# Substitutions in a nanobody directed at a barstar domain-containing protein

The target was a barstar (barnase inhibitor) domain-containing protein.

Target sequence: MTQDPAGRTVVTIDLDGVTDKAGLMDRCARALDLPEWFGRNWDALAEVLSDHSLWPEHAEERGLLIVVRGWGEYARARPEEWEVAEEVFAEATDRAAGLFVSLG

Starting nanobody, numbered sequentially rather than by an antibody scheme: QVQLQESGGGLVQPGGSLRLSCAASGFTFSDALMSWVRQAPGEGREWVSSIDPRGGNPFYAKSVKGRFTIARDNVKNTLYLLMDSLKSDDTAVYYCAKEGDLYNPFDISWGQGTQVTVSS

Predicted starting complex, target first:
């Protein structure tokens, strides 16, 4: 498991083999243990990423680093849709909430 | 080469205040997400605070929220940490950090650190 040198809690979202929105939302929901009411759309994803009550244990105290891996197939298969995903992830870090998202 | 130089640490009594500075060079400071990270003796590194490139969205670890203020001056290429109401638990070496970007998350650059000691 990759450890953040700054000591933040790390969650990995693995998109290997994923090339569409439905798959991406499933992997996000699984990695972040999102509740059943998660709407599985871009606006809903942006909201849950910034919702501290949904973060993993200790992430609010130590910060949260989300590492998204295996995104290359998605970006090649659906580049315009990936651009939307990329914007959601990039903008999540701009919130004053202790969240960092990386496409690693 | 990224260069980060912290200053402003020292010895203070509980309840005291300090202002840390970090002079940055070797990169476009105004494009970078910047953080303060601390390390107490015998412990791992602990994230303290971060601030977005433009300076509008500071955020803080729960343990320091309300007591510490992060700020940046993109004209002087300087990052600040204003520490109020200091406690003995705040004793640590404080590092200025240039965070990695979206595609290179662990490419973090560190300063040398500045010692903050809070003793009664």

All structures and binding outcomes reported here were computed, and none was measured.

## Step 1: leucine 33 to lysine and serine 50 to arginine

Changing leucine 33 to lysine in CDR1 and serine 50 to arginine in CDR2 was predicted to be harmful. Both original residues lay against the target's Phe100, and the variant could not be placed reliably. Long, charged side chains probably suited this aromatic surface poorly, although their effects were not separated. The starting design remained the parent.

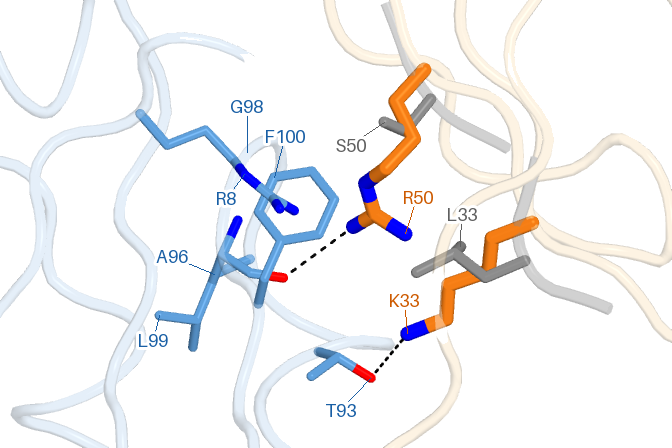
Leucine 33 to lysine and serine 50 to arginine, with old side chains in gray, new ones in orange, and target residues including Arg8 and Phe100 in blue. Only one of the repeated predictions is pictured each time, with dashes for its possible hydrogen bonds; the text goes by what most predictions agree on, which may be fewer bonds.

## Step 2: proline 58 to threonine and glutamate 99 to aspartate

The modelled interaction got stronger with proline 58 to threonine in CDR2 and glutamate 99 to aspartate in CDR3. Position 58 made no consistent contact as either residue. Asp99, one methylene shorter than glutamate, kept the salt bridge to the target's Arg8 but no longer rested against its Phe100.

Elsewhere, the binder's Lys62 and Phe106 gained contact with the target's Glu60 and Val10, respectively. Its Phe59 lost contact with the target's Ala97, and its Tyr103 lost a hydrogen bond to the target's Glu86. This step alone could not assign the benefit to either substitution, and both were carried into the new parent.

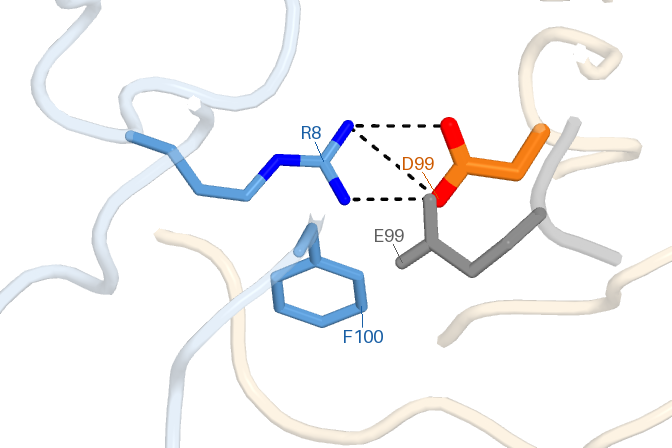
Glutamate 99 to aspartate, with the target's Arg8 and Phe100.

## Step 3: serine 50 to asparagine

Serine 50 to asparagine was expected to reduce affinity sharply and was discarded. The small serine fitted against the target's Phe100, whereas the variant had no dependable binding pose. There may have been too little room for an amide beside the ring.

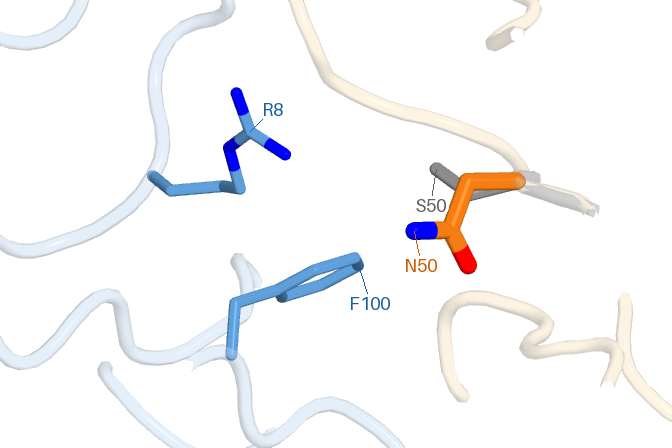
Serine 50 to asparagine, overlaid on the parent's pose, with the target's Arg8 and Phe100.

## Step 4: tyrosine 103 to arginine and phenylalanine 106 to tryptophan

Together, the CDR3 substitutions tyrosine 103 to arginine and phenylalanine 106 to tryptophan were predicted to be very harmful. In the parent, Tyr103 lay against the target's Trp71 and Leu103. The binder's Phe106 bridged the target's N-terminal loop (Thr2, Asp4, Pro5) and hydrophobic strand residues (Val10, Leu65, Val67).

No reliable complex emerged, and the parent was retained. A charge on a nonpolar surface, the bulk of the indole, or both could have been responsible.

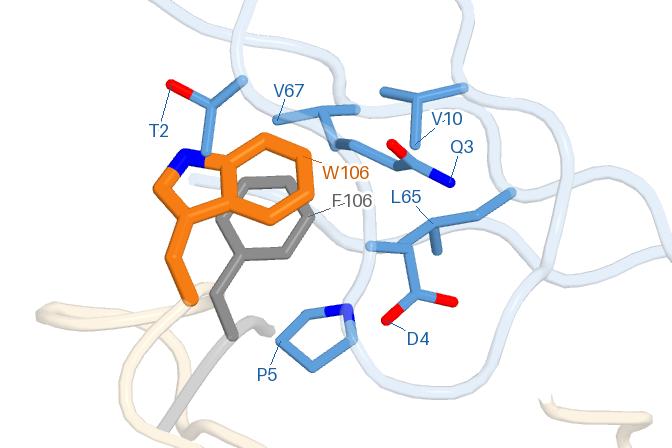
Phenylalanine 106 to tryptophan, with target residues including Pro5, Val10, Leu65 and Val67.

## Step 5: serine 50 to threonine and phenylalanine 106 to serine

With serine 50 to threonine and phenylalanine 106 to serine, the modelled interaction got much weaker, and neither was kept. The pose became uncertain. Threonine added a methyl group beside the target's Phe100, while serine removed the ring that had covered its Pro5, Leu65 and neighbouring residues. Either crowding or lost packing could have explained the result.

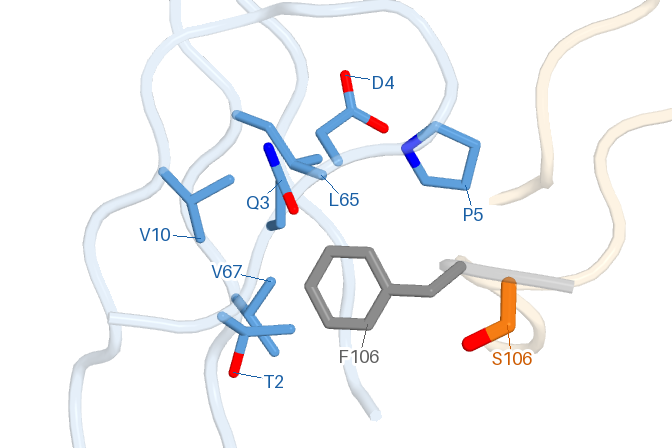
Phenylalanine 106 to serine, with target residues including Asp4, Pro5, Leu65 and Val67.

## Step 6: phenylalanine 106 to tyrosine

Phenylalanine 106 to tyrosine was predicted to be harmless but no improvement, so the parent stayed unchanged. Tyr106 still touched the target's Thr2, Asp4, Pro5 and Leu65, though not Val10 or Val67.

The binder's Tyr103 regained its hydrogen bond to the target's Glu86, Pro105 reached the target's Leu65, and Lys62 shifted from the target's Glu60 to Glu61. Keeping the six-membered aromatic ring apparently preserved enough of the fit.

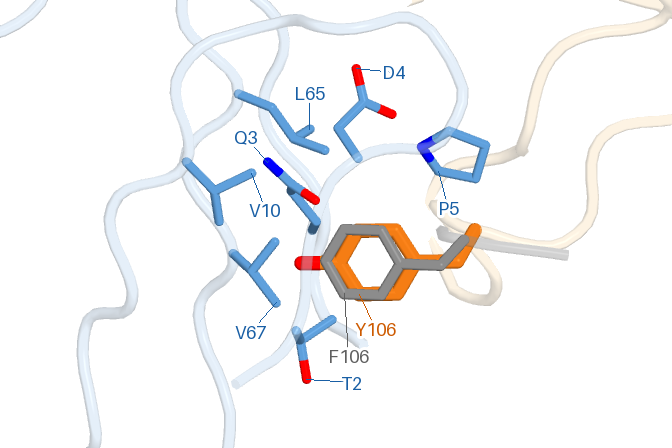
Phenylalanine 106 to tyrosine, with target residues including Thr2, Asp4, Pro5 and Leu65.

## Step 7: phenylalanine 106 to valine

A large drop in affinity was expected from phenylalanine 106 to valine, which was rejected. The variant could not be positioned with confidence. Although hydrophobic, valine was probably too short to span the target's N-terminal loop and strands as the ring had.

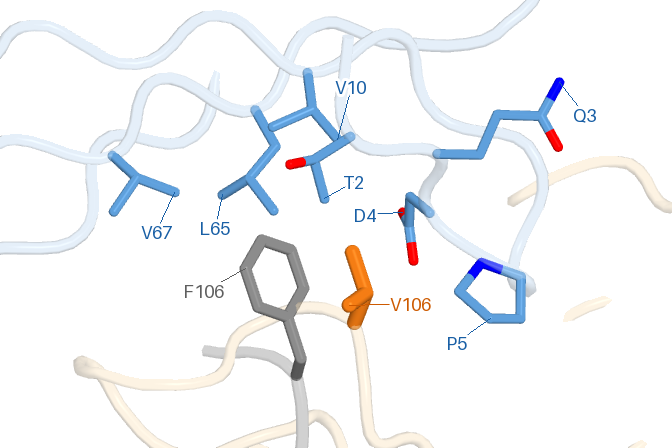
Phenylalanine 106 to valine, with target residues including Pro5, Val10, Leu65 and Val67.

## Step 8: proline 105 to serine

Proline 105 to serine was predicted to be very harmful, and proline was retained. It had rested against the target's Val67 and Ser102, and without it the binding mode was poorly defined. Because proline restricts the backbone, serine may have loosened CDR3 as well as removing nonpolar surface.

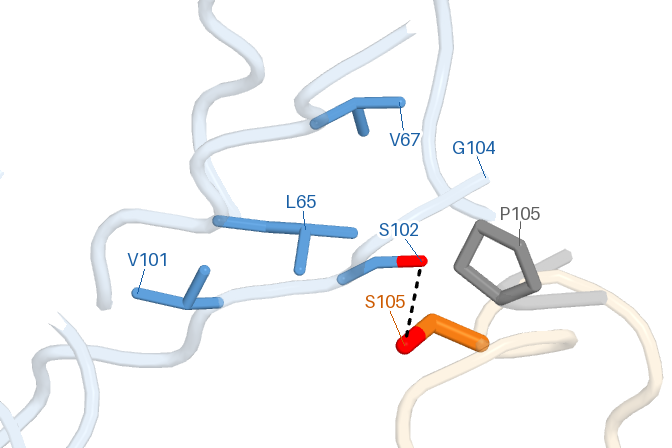
Proline 105 to serine, with target residues including Leu65, Val67 and Ser102.

## Step 9: tyrosine 103 to valine

Tyrosine 103 to valine made the modelled interaction much weaker and was dropped. Tyrosine had reached the target's Trp71 and Leu103, but valine held no lasting contact. The backbone hydrogen bond between the binder's Leu102 and the target's Leu103 also disappeared, suggesting that the ring helped hold the adjoining backbone in place.

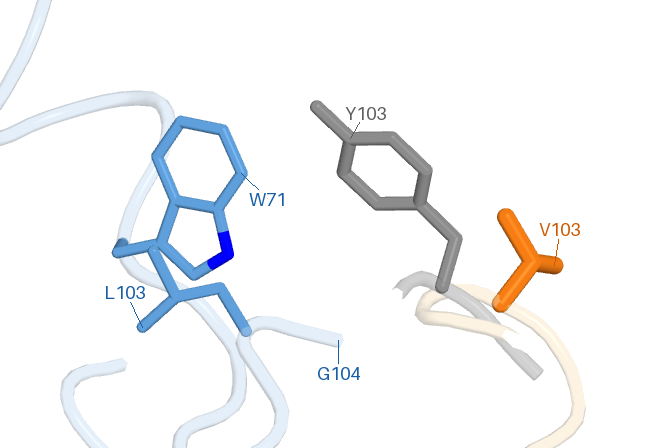
Tyrosine 103 to valine, with the target's Trp71, Leu103 and Gly104.

## Step 10: aspartate 99 to glutamate

Returning aspartate 99 to glutamate was expected to reduce affinity, so aspartate stayed. Both residues formed the salt bridge with the target's Arg8, but with glutamate the binder's Phe106 lost contact with the target's Val10.

Since Thr58 was still present, this comparison isolated a predicted advantage for aspartate. The shorter side chain may have let CDR3 sit more snugly while making the same charge pair.

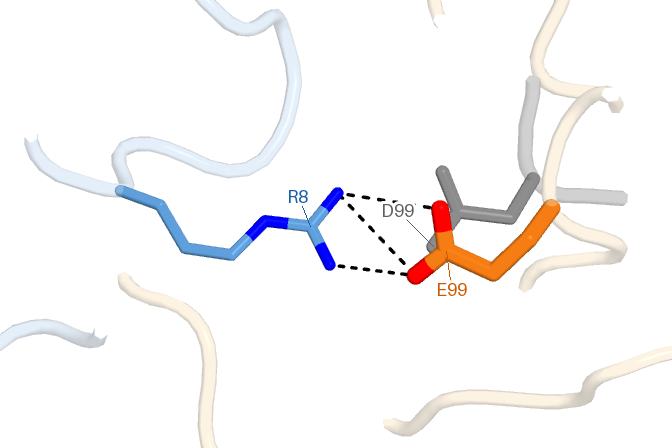
Aspartate 99 to glutamate, with the target's Arg8.

## Step 11: tyrosine 103 to glutamate

Tyrosine 103 to glutamate was predicted to be strongly harmful and was not adopted. No trustworthy pose was obtained. A flexible, charged side chain was probably a poor replacement for a ring lying against the target's nonpolar Trp71 and Leu103.

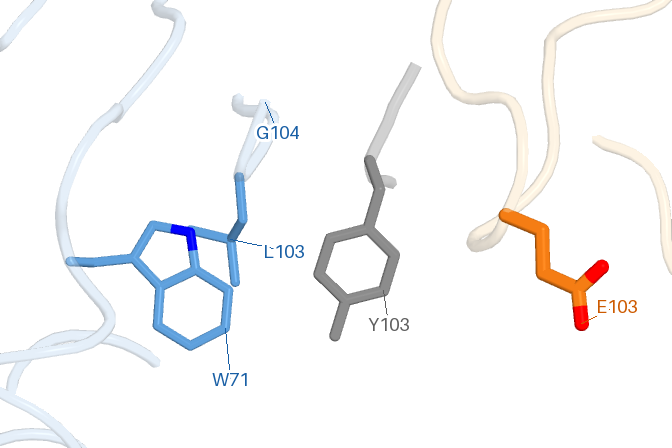
Tyrosine 103 to glutamate, overlaid on the parent's pose, with the target's Trp71, Leu103 and Gly104.

## Step 12: phenylalanine 106 to isoleucine

The modelled interaction got far weaker with phenylalanine 106 to isoleucine, leaving the parent in place. As with valine, the binder's placement was uncertain. The patch around the target's Pro5 and Leu65 appeared to prefer a flat ring to a branched aliphatic side chain.

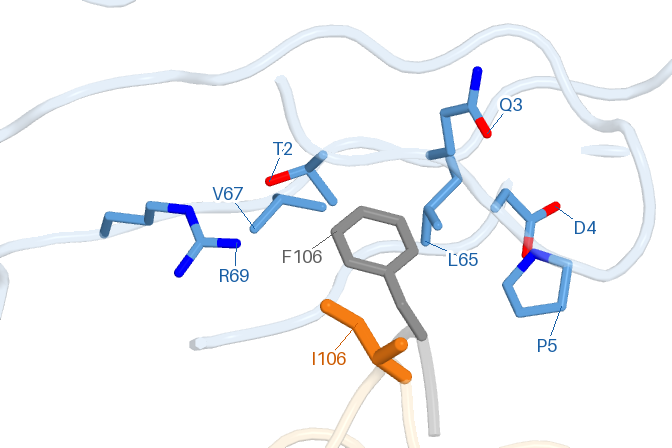
Phenylalanine 106 to isoleucine, with target residues including Pro5, Leu65, Val67 and Arg69.

## Step 13: phenylalanine 106 to aspartate

Phenylalanine 106 to aspartate was expected to reduce affinity greatly and was set aside. It gave no well-defined complex. Besides removing the ring, it would have put a negative charge among the target's hydrophobic residues and near its Asp4, which was probably unfavorable.

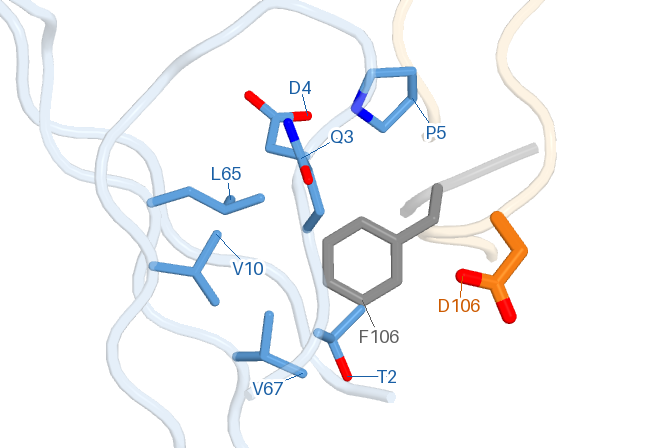
Phenylalanine 106 to aspartate, with target residues including Asp4, Val10, Leu65 and Val67.

## Step 14: isoleucine 108 to methionine

In CDR3, isoleucine 108 to methionine was predicted to be harmful, and isoleucine was kept. Methionine preserved the contact with the target's Pro5 and also reached its Ala6, so the contacts did not explain the result.

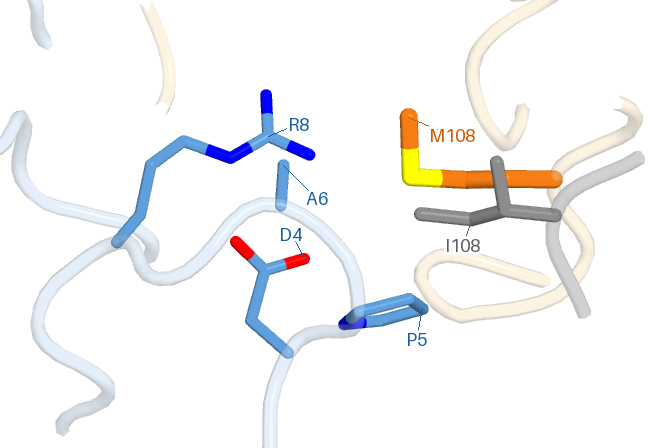
Isoleucine 108 to methionine, with the target's Asp4, Pro5, Ala6 and Arg8.

## Step 15: phenylalanine 59 to glutamine

Phenylalanine 59 to glutamine, in CDR2, was expected to enhance affinity greatly and produced the new parent. Phenylalanine had only grazed the target's Thr93 and Phe100. Glutamine hydrogen-bonded to the target's backbone at Thr93 and Gly98 and lay against its Ala97 and Phe100. The binder's Pro105 also gained contact with the target's Leu65.

Where a helix gives way to a loop, as here, backbone groups often lack partners. The amide probably satisfied groups that a phenyl ring could not.

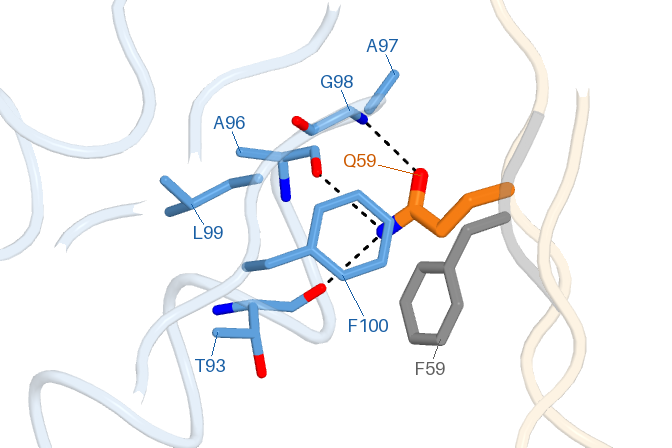
Phenylalanine 59 to glutamine, with target residues including Thr93, Ala97, Gly98 and Phe100.

## Step 16: phenylalanine 106 to histidine

Phenylalanine 106 to histidine weakened the modelled interaction and was not carried forward. Histidine stayed against the target's Asp4 and Pro5 but lost its Val10, Leu65 and Val67. A new salt bridge between the binder's Lys62 and the target's Glu60 did not compensate. The smaller, more polar ring apparently suited the loop but not the hydrophobic strands.

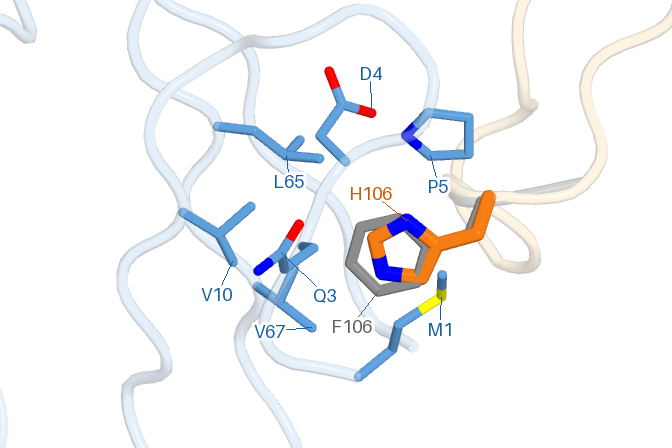
Phenylalanine 106 to histidine, with target residues including Asp4, Pro5, Val10, Leu65 and Val67.

## Step 17: leucine 33 to glutamine and aspartate 101 to serine

Combining leucine 33 to glutamine with aspartate 101 to serine was predicted to be harmful, and the parent was retained. Gln33 only brushed the target's Phe100, where leucine had packed. In CDR3, Ser101 lost the marginal contact that aspartate had made with the target's Ser102.

The binder also lost the Asp99 salt bridge to the target's Arg8 and the Pro105 contact with the target's Leu65, although Lys62 gained a salt bridge to the target's Glu60. Neither substitution was tested alone.

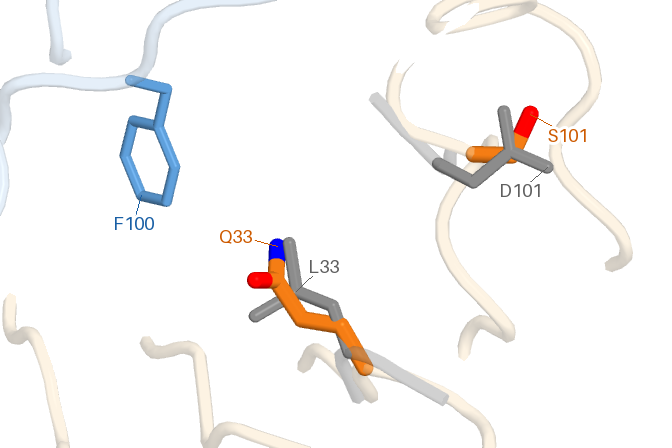
Leucine 33 to glutamine and aspartate 101 to serine, with the target's Phe100.

## Step 18: leucine 102 to aspartate

Reduced affinity was expected from leucine 102 to aspartate in CDR3, and leucine was kept. Aspartate preserved the backbone hydrogen bond with the target's Leu103 and added backbone-mediated bonds to its Ser102 and Gly104. However, leucine's packing against the target's Ser102 and Leu103 was lost, as was the contact of the binder's Pro105 with the target's Leu65. The added hydrogen bonds apparently could not replace nonpolar contact.

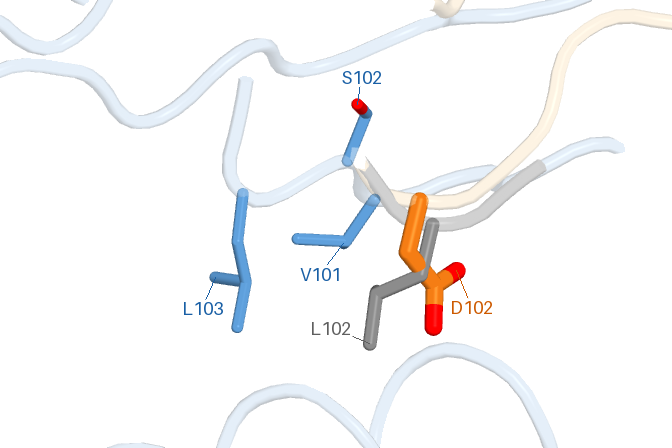
Leucine 102 to aspartate, with the target's Val101, Ser102 and Leu103.

## Final design: proline 58 to threonine, phenylalanine 59 to glutamine and glutamate 99 to aspartate

The best design was the parent from step 15. Its interface was modelled with confidence, and its predicted interaction was much stronger than that of the starting nanobody.

Final sequence: QVQLQESGGGLVQPGGSLRLSCAASGFTFSDALMSWVRQAPGEGREWVSSIDPRGGNTQYAKSVKGRFTIARDNVKNTLYLLMDSLKSDDTAVYYCAKDGDLYNPFDISWGQGTQVTVSS

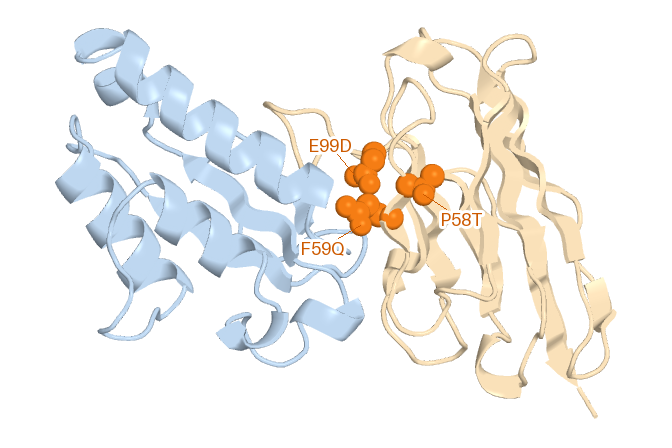
The final complex, with the target in pale blue, the binder in pale orange, and the substituted Thr58, Gln59 and Asp99 side chains as orange spheres.

## What the predictions favored in a binder for this target

In CDR3, the predictions favored tyrosine at 103 against the target's Trp71 and Leu103, and phenylalanine or tyrosine at 106 between its N-terminal loop and strands. The binder's nonpolar Leu102, Pro105 and Ile108 each fared better than the replacement tried. Its framework residues Val37, Trp47 and Trp110 also contacted the target's N-terminal loop but were never varied.

The favored polar residues had specific partners: glutamine at 59 for the target's backbone at Thr93 and Gly98, and aspartate at 99 for its Arg8. Beside the target's Phe100, the predictions supported a small serine at 50 and, from paired substitutions only, leucine at 33. Thr58 had no demonstrated role of its own.

The predictions argued against removing the aromatic ring at binder position 103 or 106, using histidine at 106, enlarging residue 50, or placing a negative charge at 102, 103 or 106.